# Side-chain swaps in a nanobody directed at (R)-specific enoyl-CoA hydratase

The nanobody covers a surface of (R)-specific enoyl-CoA hydratase formed mainly by two loop segments, one following a helix and the other a strand. The patch mixes hydrophobic side chains with charged ones, including a glutamate and a lysine. All structures and binding effects described here are computed, and none has been measured.

Target sequence: MSAQSLEVGQKARLSKRFGAAEVAAFAALSEDFNPLHLDPAFAATTAFERPIVHGMLLASLFSGLLGQQLPGKGSIYLGQSLSFKLPVFVGDEVTAEVEVTALREDKPIATLTTRIFTQGGALAVTGEAVVKLP

Starting nanobody: EVQLVESGGGLVQTGDSLRLSCAASGSPISNYINAWFRQAPGKQRELVARVGIAGKLKYADFAKVRFTISRDTAKQTVYLQMSSLRPEDTAVYYCAVFALDVEYWGQGTQVTVSS

Computed backbone of the complex, before any changes:
């Protein structure tokens, strides 16, 4: 990808399913063993009724999109805001999307909207990323 | 985002039945916990009934026998069927939906039960 191809409105997407194995691995890496994510019996007692995926695991897909696709290899992640809107259940497929919303003229810095959609297309995570272009 | 509009309230007599409706617009109500609350004059707002995201029902003790919550996700509507109404059921009834960081409330509908 050349610098000439980066423009406001450009998007990239990634779909992924987080099963129990992925969630357990993230718990081990993050030290977040909250039974809400890991224990079906515990989750059954909550208003969610089933285990939900860690919000930060969902957001990790933005790192993949930004680093591999848009802007792509060599990008440096500078900042991220996040809001968690809806739960995503363990076993469901999600779609992550990034969209270029601003490009600075004075520095190689881009701002992107970052979103996660549930399997049914509802907005589960929203936020904004700032990256330095390669 | 979800907007909620309650309807079906009114003045009824002891022993009557009444069905409240909550029309939703915006995001599908199946993404949320759906609930009915009520607030009598001078009292705290209290849960009447709720439907969990996976469909599990919960009722307040006073509602277990006489009230039924249901939803029609195709029509984007939540219902509260109330039977054997009593004067102590007089209140403003509110429809609400909840998720992680959001809660949306309707404007409420008045139910008044006369002796």
């Amino acid at each position: 990808m050349s610098a000439q191809s980066l423009e406001v409105g450009q998007k990239a997407r990634l779909s992924k399913r987080f099963g129990a194995a992925e969630v357990a691995a993230f718990a081990a890496l993050s030290e977040d063993f909250n039974p809400l994510h890991l224990d079906p019996a515990f989750a059954a007692t909550t208003a969610f009724e089933r285990p939900i995926v860690h919000g930060m695991l969902l957001a990790s897909l933005f790192s993949g999109l930004l680093g591999q696709q848009l802007p792509g290899k060599g990008s440096i992640y500078l900042g991220q805001s996040l809001s968690f809107k809806l739960p995503v259940f363990v076993g469901d497929e999600v779609t992550a999307e990034v969209e270029v919303t601003a490009l600075r003229e004075d520095k190689p810095i881009a701002t992107l909207t970052t979103r996660i959609f549930t399997q049914g297309g509802a907005l589960a995570v929203t936020g904004e990323a700032v990256v330095k272009l390669p | 985002e979800v907007q909620l509009v309650e309807s079906g309230g009114g003045l009824v007599q002891t022993g009557d039945s009444l069905r409240l409706s909550c029309a939703a617009s915006g995001s599908p109500i199946s993404n949320y916990i759906n609930a009915w609350f009520r607030q009598a004059p001078g009292k705290q707002r209290e849960l009447v009934a709720r439907v969990g995201i996976a469909g599990k029902l919960k009722y307040a003790d006073f509602a277990k026998v006489r009230f039924t919550i249901s939803r029609d996700t195709a029509k984007q509507t939540v219902y509260l069927q109330m039977s054997s109404l009593r004067p102590e059921d007089t209140a403003v009834y509110y429809c609400a939906v909840f998720a992680l960081d959001v809660e949306y409330w309707g404007q409420g509908t008045q139910v008044t039960v006369s002796s």

Residues are numbered sequentially along each chain, not by an antibody convention. Every swap is in the binder, and each variant is built on and compared with the current lead, initially the starting nanobody.

## 1. A99G

Binder Ala99, in CDR3, rests against target Leu86. With glycine here, predicted binding is essentially unchanged, and the swap is not kept. Gly99 only grazes target Lys85 and Leu86, and binder Asn31 loses its contact with Leu86, so this packing appears to contribute little.

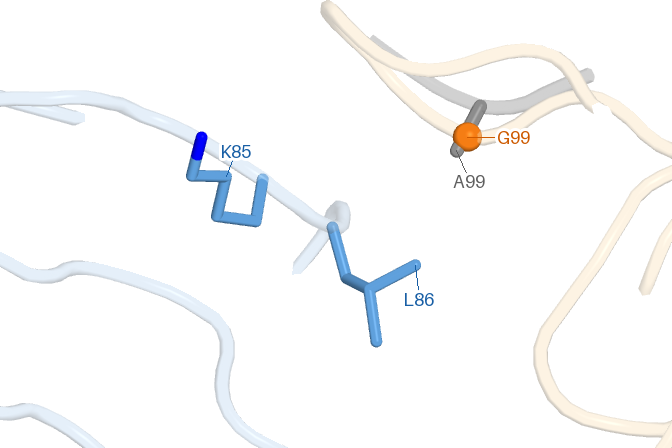
A99G beside target Lys85 and Leu86, with the old side chain in gray, the new in orange and target residues in blue. Throughout, dashed lines are the polar contacts of just the one model drawn; a bond that most other predictions lack is treated as absent in the text.

## 2. Y32F and I53V

Binder Tyr32, in CDR1, contacts target Leu86, while Ile53, in CDR2, lies against target Pro87 and Phe89 and hydrogen-bonds to Glu49 through its backbone. Predicted affinity falls when both are swapped, and no reliable complex emerges. Either the missing hydroxyl or the shorter aliphatic side chain could be responsible.

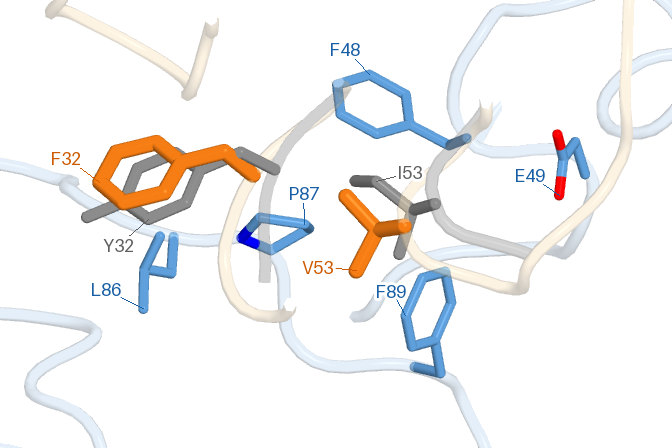
Y32F and I53V with target Phe48, Glu49, Leu86, Pro87 and Phe89.

## 3. G55S

Binder Gly55, in CDR2, just brushes target Glu49. Serine is computed to be unfavorable, and the binding geometry becomes uncertain. Contacts do not explain this, though the loop may need a backbone conformation that glycine adopts most easily.

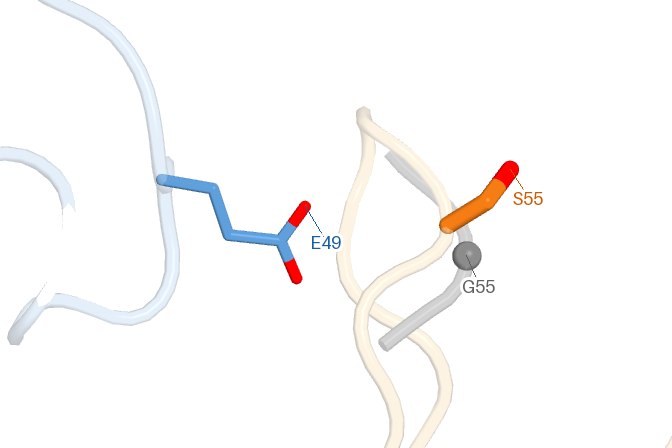
G55S next to target Glu49.

## 4. G52P

Binder Gly52, also in CDR2, makes marginal contact with target Ala47 and Glu49. Predicted affinity decreases with proline, and the nanobody cannot be placed with confidence. The ring adds bulk and restricts the backbone, either of which might disturb the loop's approach to Glu49.

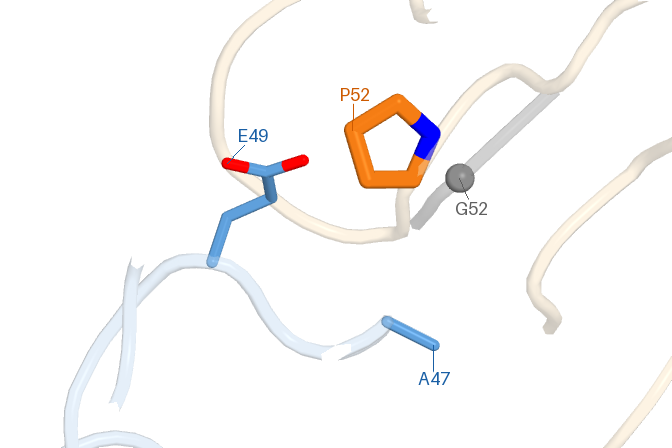
G52P near target Ala47 and Glu49.

## 5. G52A and L100I

Binder Gly52 sits at the edge of target Ala47 and Glu49. Leu100, in CDR3, nestles among target Phe48, Phe84, Lys85, Leu86 and Pro87, with a main-chain hydrogen bond to Lys85. The pair of swaps reduces predicted binding and leaves no dependable pose. An added methyl at 52 or branching nearer the backbone at 100 may be the cause.

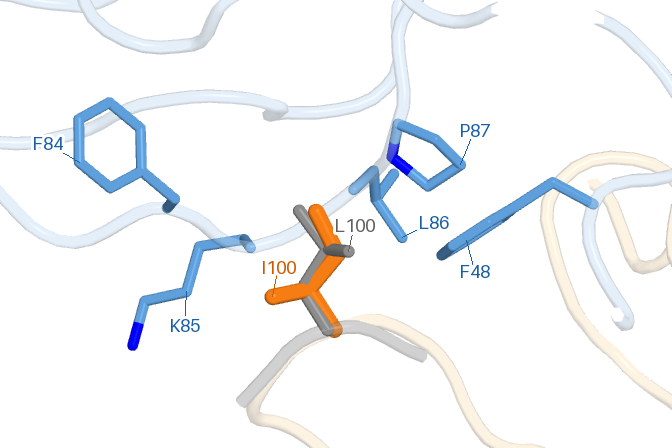
L100I among target Phe48, Phe84, Lys85, Leu86 and Pro87.

## 6. A99S

Serine adds a hydroxyl to the binder methyl group that touches target Leu86. Predicted affinity falls, and the model settles on no clear arrangement. Because glycine is tolerated, extra size or polarity is a likelier cause than loss of the alanine contact.

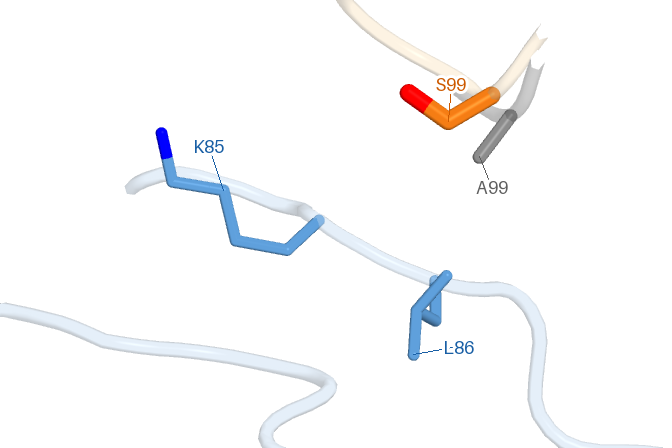
A99S beside target Lys85 and Leu86.

## 7. I53K

Lysine replaces binder Ile53, whose side chain meets target Pro87 and Phe89. The swap is computed to be unfavorable, with no trustworthy docking. A charged group is probably a poor partner for these nonpolar rings.

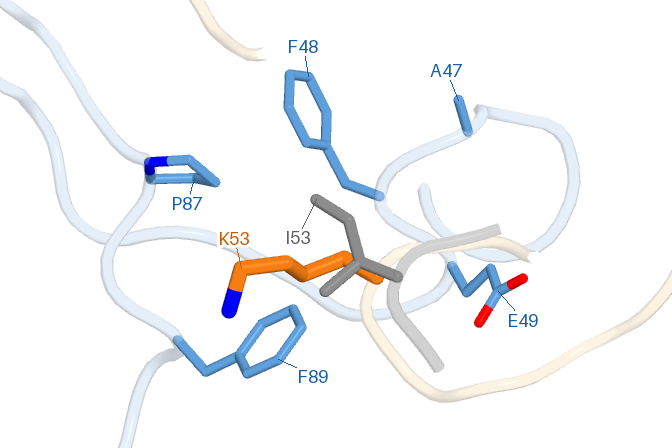
I53K with target Ala47, Phe48, Glu49, Pro87 and Phe89.

## 8. R50T and L100I

Binder Arg50, in CDR2, scarcely reaches target Ala47, whereas Leu100 sits between target Phe48 and the Phe84–Pro87 stretch. Predicted affinity drops sharply, and the complex is poorly defined. L100I is shared with variant 5, which casts suspicion on it, but neither variant isolates its effect.

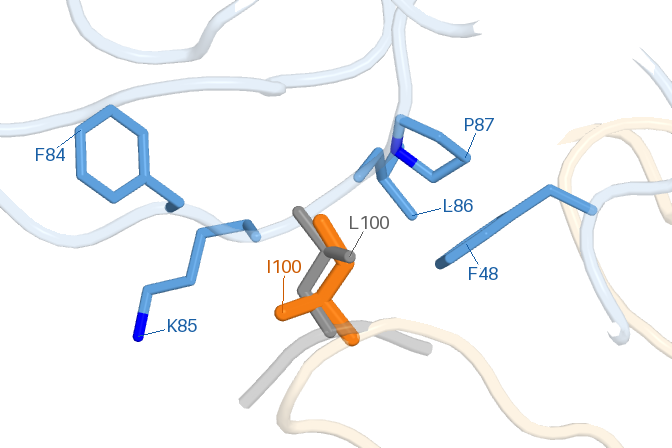
L100I surrounded by target Phe48 and Phe84 through Pro87.

## 9. R50Y and I53M

Binder Arg50 has only a glancing contact with target Ala47, and Ile53 touches target Glu49, Pro87 and Phe89. With both swapped, predicted affinity rises greatly, and this variant becomes the current lead.

Tyr50 now packs against Ala47. Met53 keeps the earlier contacts and adds packing on target Phe48 and a main-chain hydrogen bond to Ala47. Elsewhere, the backbone of binder Gly55 bonds to Glu49, and that of Asp101 to the backbone of target Phe84. An aromatic face and a flexible nonpolar chain plausibly seat the loops more closely, although their contributions cannot be separated.

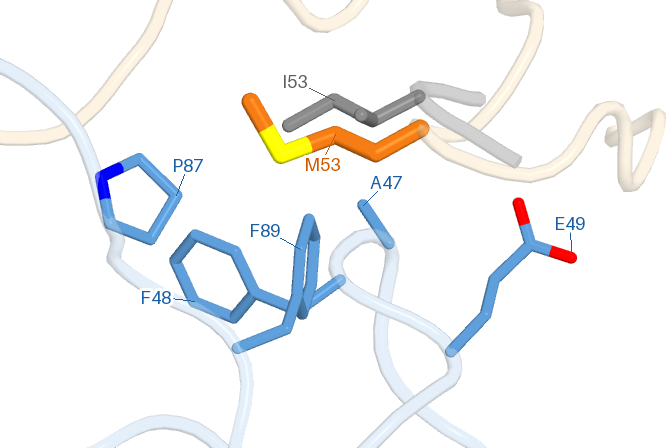
I53M with target Ala47, Phe48, Glu49, Pro87 and Phe89.

## 10. I33L

Binder Ile33, in CDR1, packs against target Ala47. Its isomer leucine strongly reduces predicted binding. Leu33 hardly meets Ala47, binder Tyr50 loses its packing there, and the hydrogen bonds from Met53 to Ala47 and from Lys56 to the backbone of target Ala44 disappear. Isoleucine's shape seems to support this whole cluster.

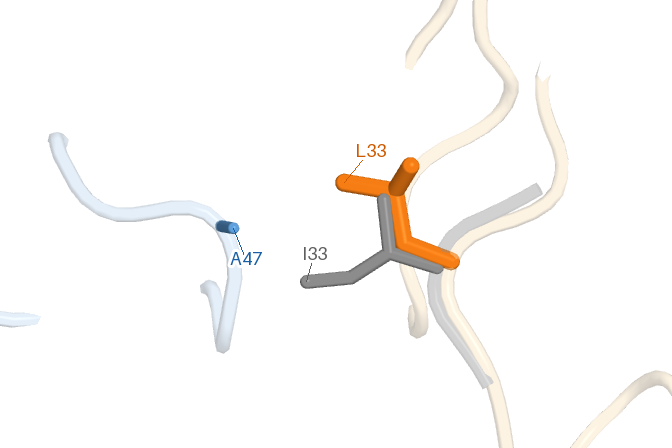
I33L opposite target Ala47.

## 11. A99L

Leucine puts a larger hydrophobic group where binder Ala99 meets target Leu86. This is computed to be highly unfavorable, and no credible pose results. Even with nonpolar chemistry to match its neighbor, the side chain probably lacks room.

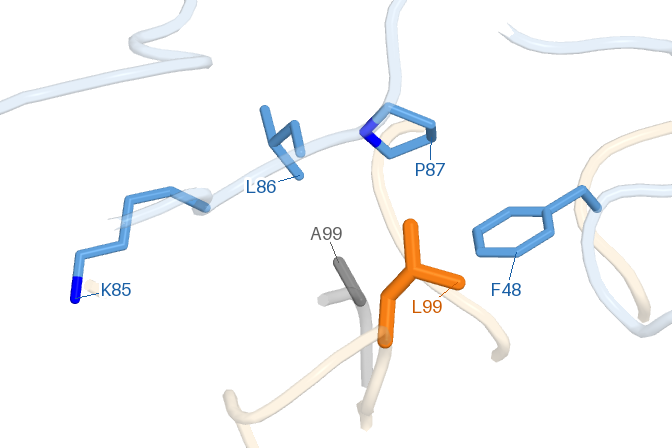
A99L near target Phe48, Lys85, Leu86 and Pro87.

## 12. L100M

Binder Leu100 contacts target Phe48 and residues Phe84 through Pro87. Methionine leaves predicted affinity about where it was, and the current lead retains leucine. Met100 reproduces the packing and the main-chain bond to target Lys85, suggesting that a flexible chain of similar volume fits equally well.

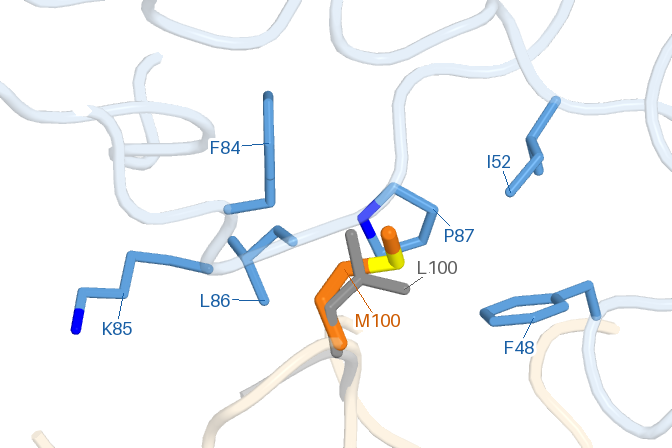
L100M with target Phe48, Ile52 and Phe84 through Pro87.

## 13. G52N

Asparagine replaces binder Gly52, which lies lightly against target Ala47 and Glu49. Predicted affinity decreases steeply. Asn52 packs on both residues and hydrogen-bonds to Glu49, but the backbones of binder Met53 and Ala54 lose their bonds to Glu49, and Tyr50 comes off Ala47. The new side chain appears to displace better interactions than it supplies, consistent with the other swaps at 52.

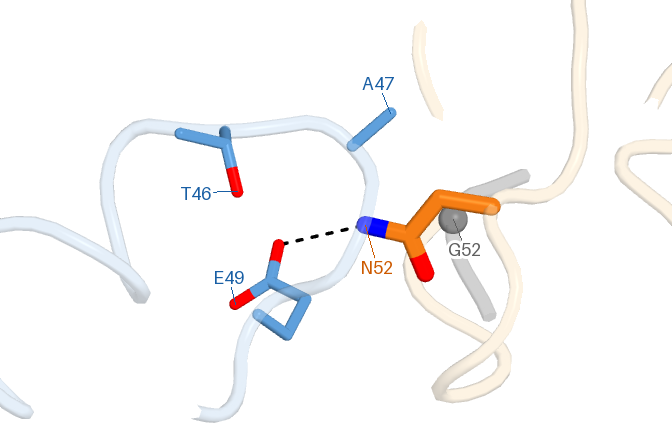
G52N beside target Thr46, Ala47 and Glu49.

## 14. A99Q

Glutamine brings a long polar side chain to the site where binder Ala99 touches target Leu86. Predicted binding is greatly reduced, and the nanobody's placement is unresolved. With glycine tolerated and serine, leucine and glutamine all disfavored, limited space is the simplest explanation.

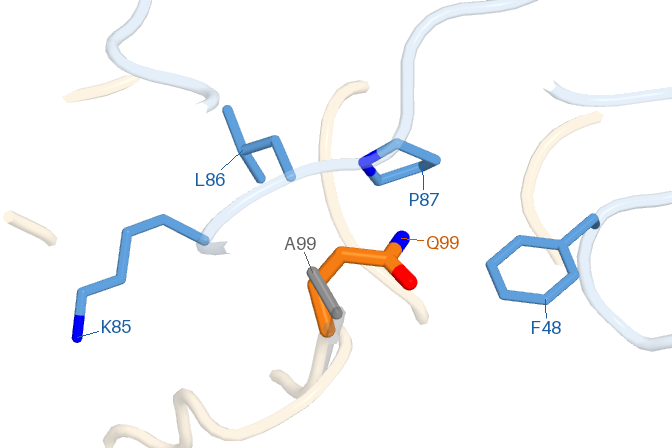
A99Q near target Phe48, Lys85, Leu86 and Pro87.

## 15. L100F

Binder Leu100 combines packing on target Phe48 and Phe84 through Pro87 with a main-chain bond to Lys85. On swapping to phenylalanine, predicted affinity falls. The ring additionally reaches target Ile52, but the bond to Lys85 is lost. Binder Asp101 also loses its bond to Phe84 and its packing on Lys85, and Ala99 leaves Leu86. The extra bulk likely pushes CDR3 out of alignment.

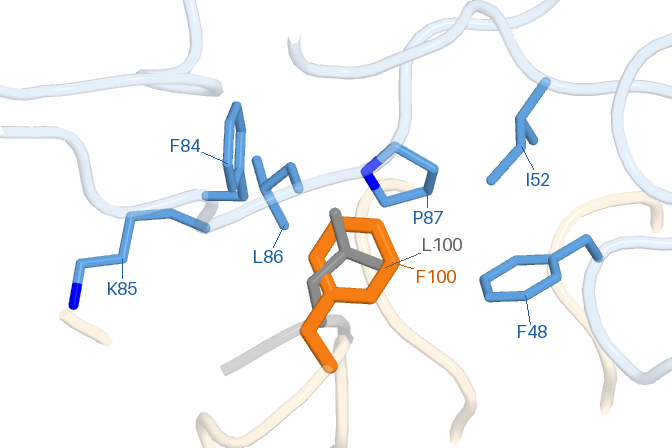
L100F with target Phe48, Ile52 and Phe84 through Pro87.

## 16. D101S

Binder Asp101, in CDR3, packs on target Lys85, forms a salt bridge with it and makes a main-chain bond to Phe84. Predicted affinity increases with serine, and the swap joins the current lead. Ser101 gives up the Lys85 contacts, keeps the main-chain bond, and adds hydrogen bonds to target Ser83 and the Phe84 backbone. A small hydroxyl may suit this strand better than a carboxylate, since surface salt bridges often contribute little.

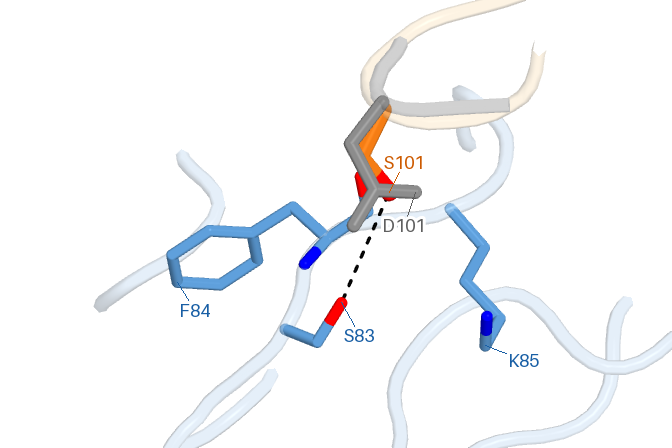
D101S alongside target Ser83, Phe84 and Lys85.

## 17. A54F

Binder Ala54, in CDR2, touches target Glu49 and hydrogen-bonds to it through the backbone. Phenylalanine is computed to be favorable and is carried forward. Phe54 preserves these interactions and extends onto target Arg50 and Phe89, probably burying more surface without disturbing the loop.

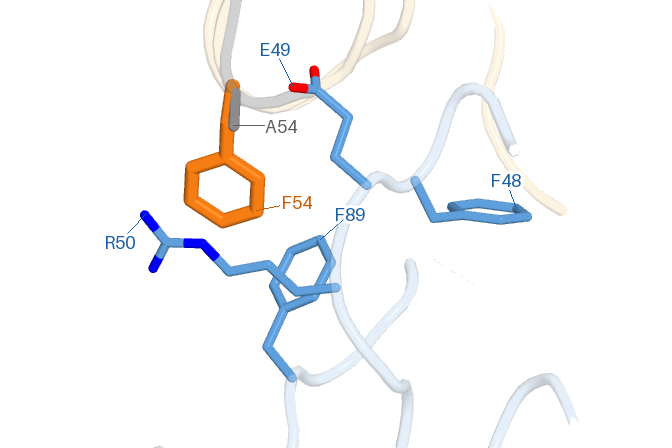
A54F with target Phe48, Glu49, Arg50 and Phe89.

## 18. F54W

Binder Phe54 lies across target Glu49, Arg50 and Phe89. With tryptophan, predicted binding is much the same, so phenylalanine stays. Trp54 meets the same residues and retains the backbone bond to Glu49, so the larger ring seems to find nothing more to engage.

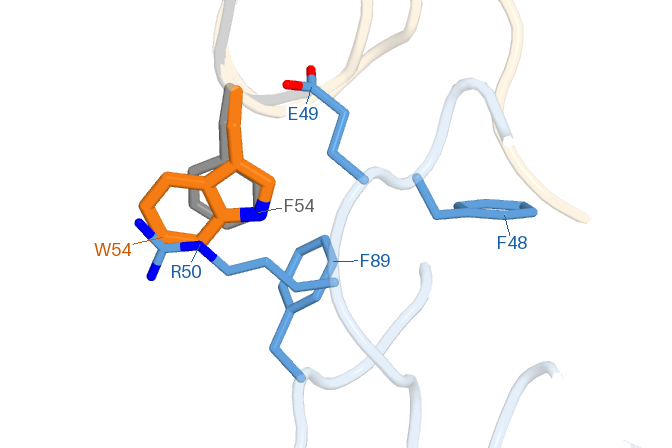
F54W with target Phe48, Glu49, Arg50 and Phe89.

## The resulting design

The best design is variant 17, carrying R50Y, I53M, A54F and D101S. Its predicted affinity is far higher than that of the starting nanobody, and its interface is modelled with confidence.

Final nanobody: EVQLVESGGGLVQTGDSLRLSCAASGSPISNYINAWFRQAPGKQRELVAYVGMFGKLKYADFAKVRFTISRDTAKQTVYLQMSSLRPEDTAVYYCAVFALSVEYWGQGTQVTVSS

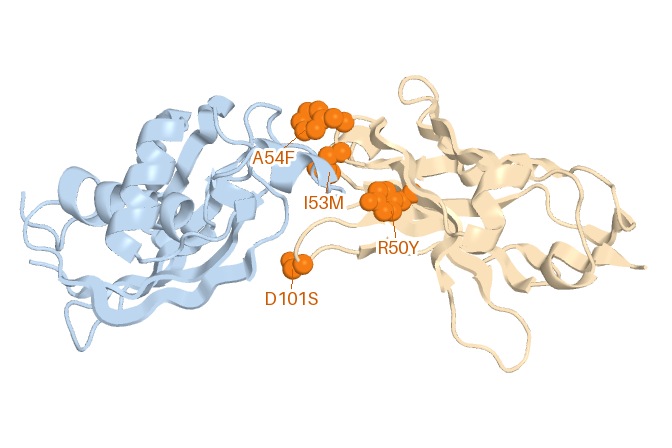
The whole final complex, with the target in pale blue, the binder in pale orange and side chains that differ from the start as orange spheres.

## What the target wants from a binder

Around target Ala47 and Glu49, the predictions favor close packing supported by backbone hydrogen bonds. Binder Ile33 and Tyr50 cover Ala47, while the backbone of residues 53 to 56 engages Glu49. Met53, favored in combination with Tyr50, supplies a flexible nonpolar chain for target Phe48, Pro87 and Phe89. An aromatic ring at binder position 54 covers target Arg50 and Phe89, and glycine is preferred at binder positions 52 and 55.

Along target Phe84 to Pro87, the predictions favor leucine or methionine at binder position 100, nothing larger than alanine at 99, and serine over aspartate at 101. These choices are compatible with main-chain pairing between CDR3 and the target.

The computed results argue against leucine at binder position 33, lysine at 53, phenylalanine at 100 and added bulk at 52, 55 or 99. Isoleucine at 100 is suspect, though never tested alone. More broadly, they disfavor new side-chain contacts that come at the expense of backbone hydrogen bonds.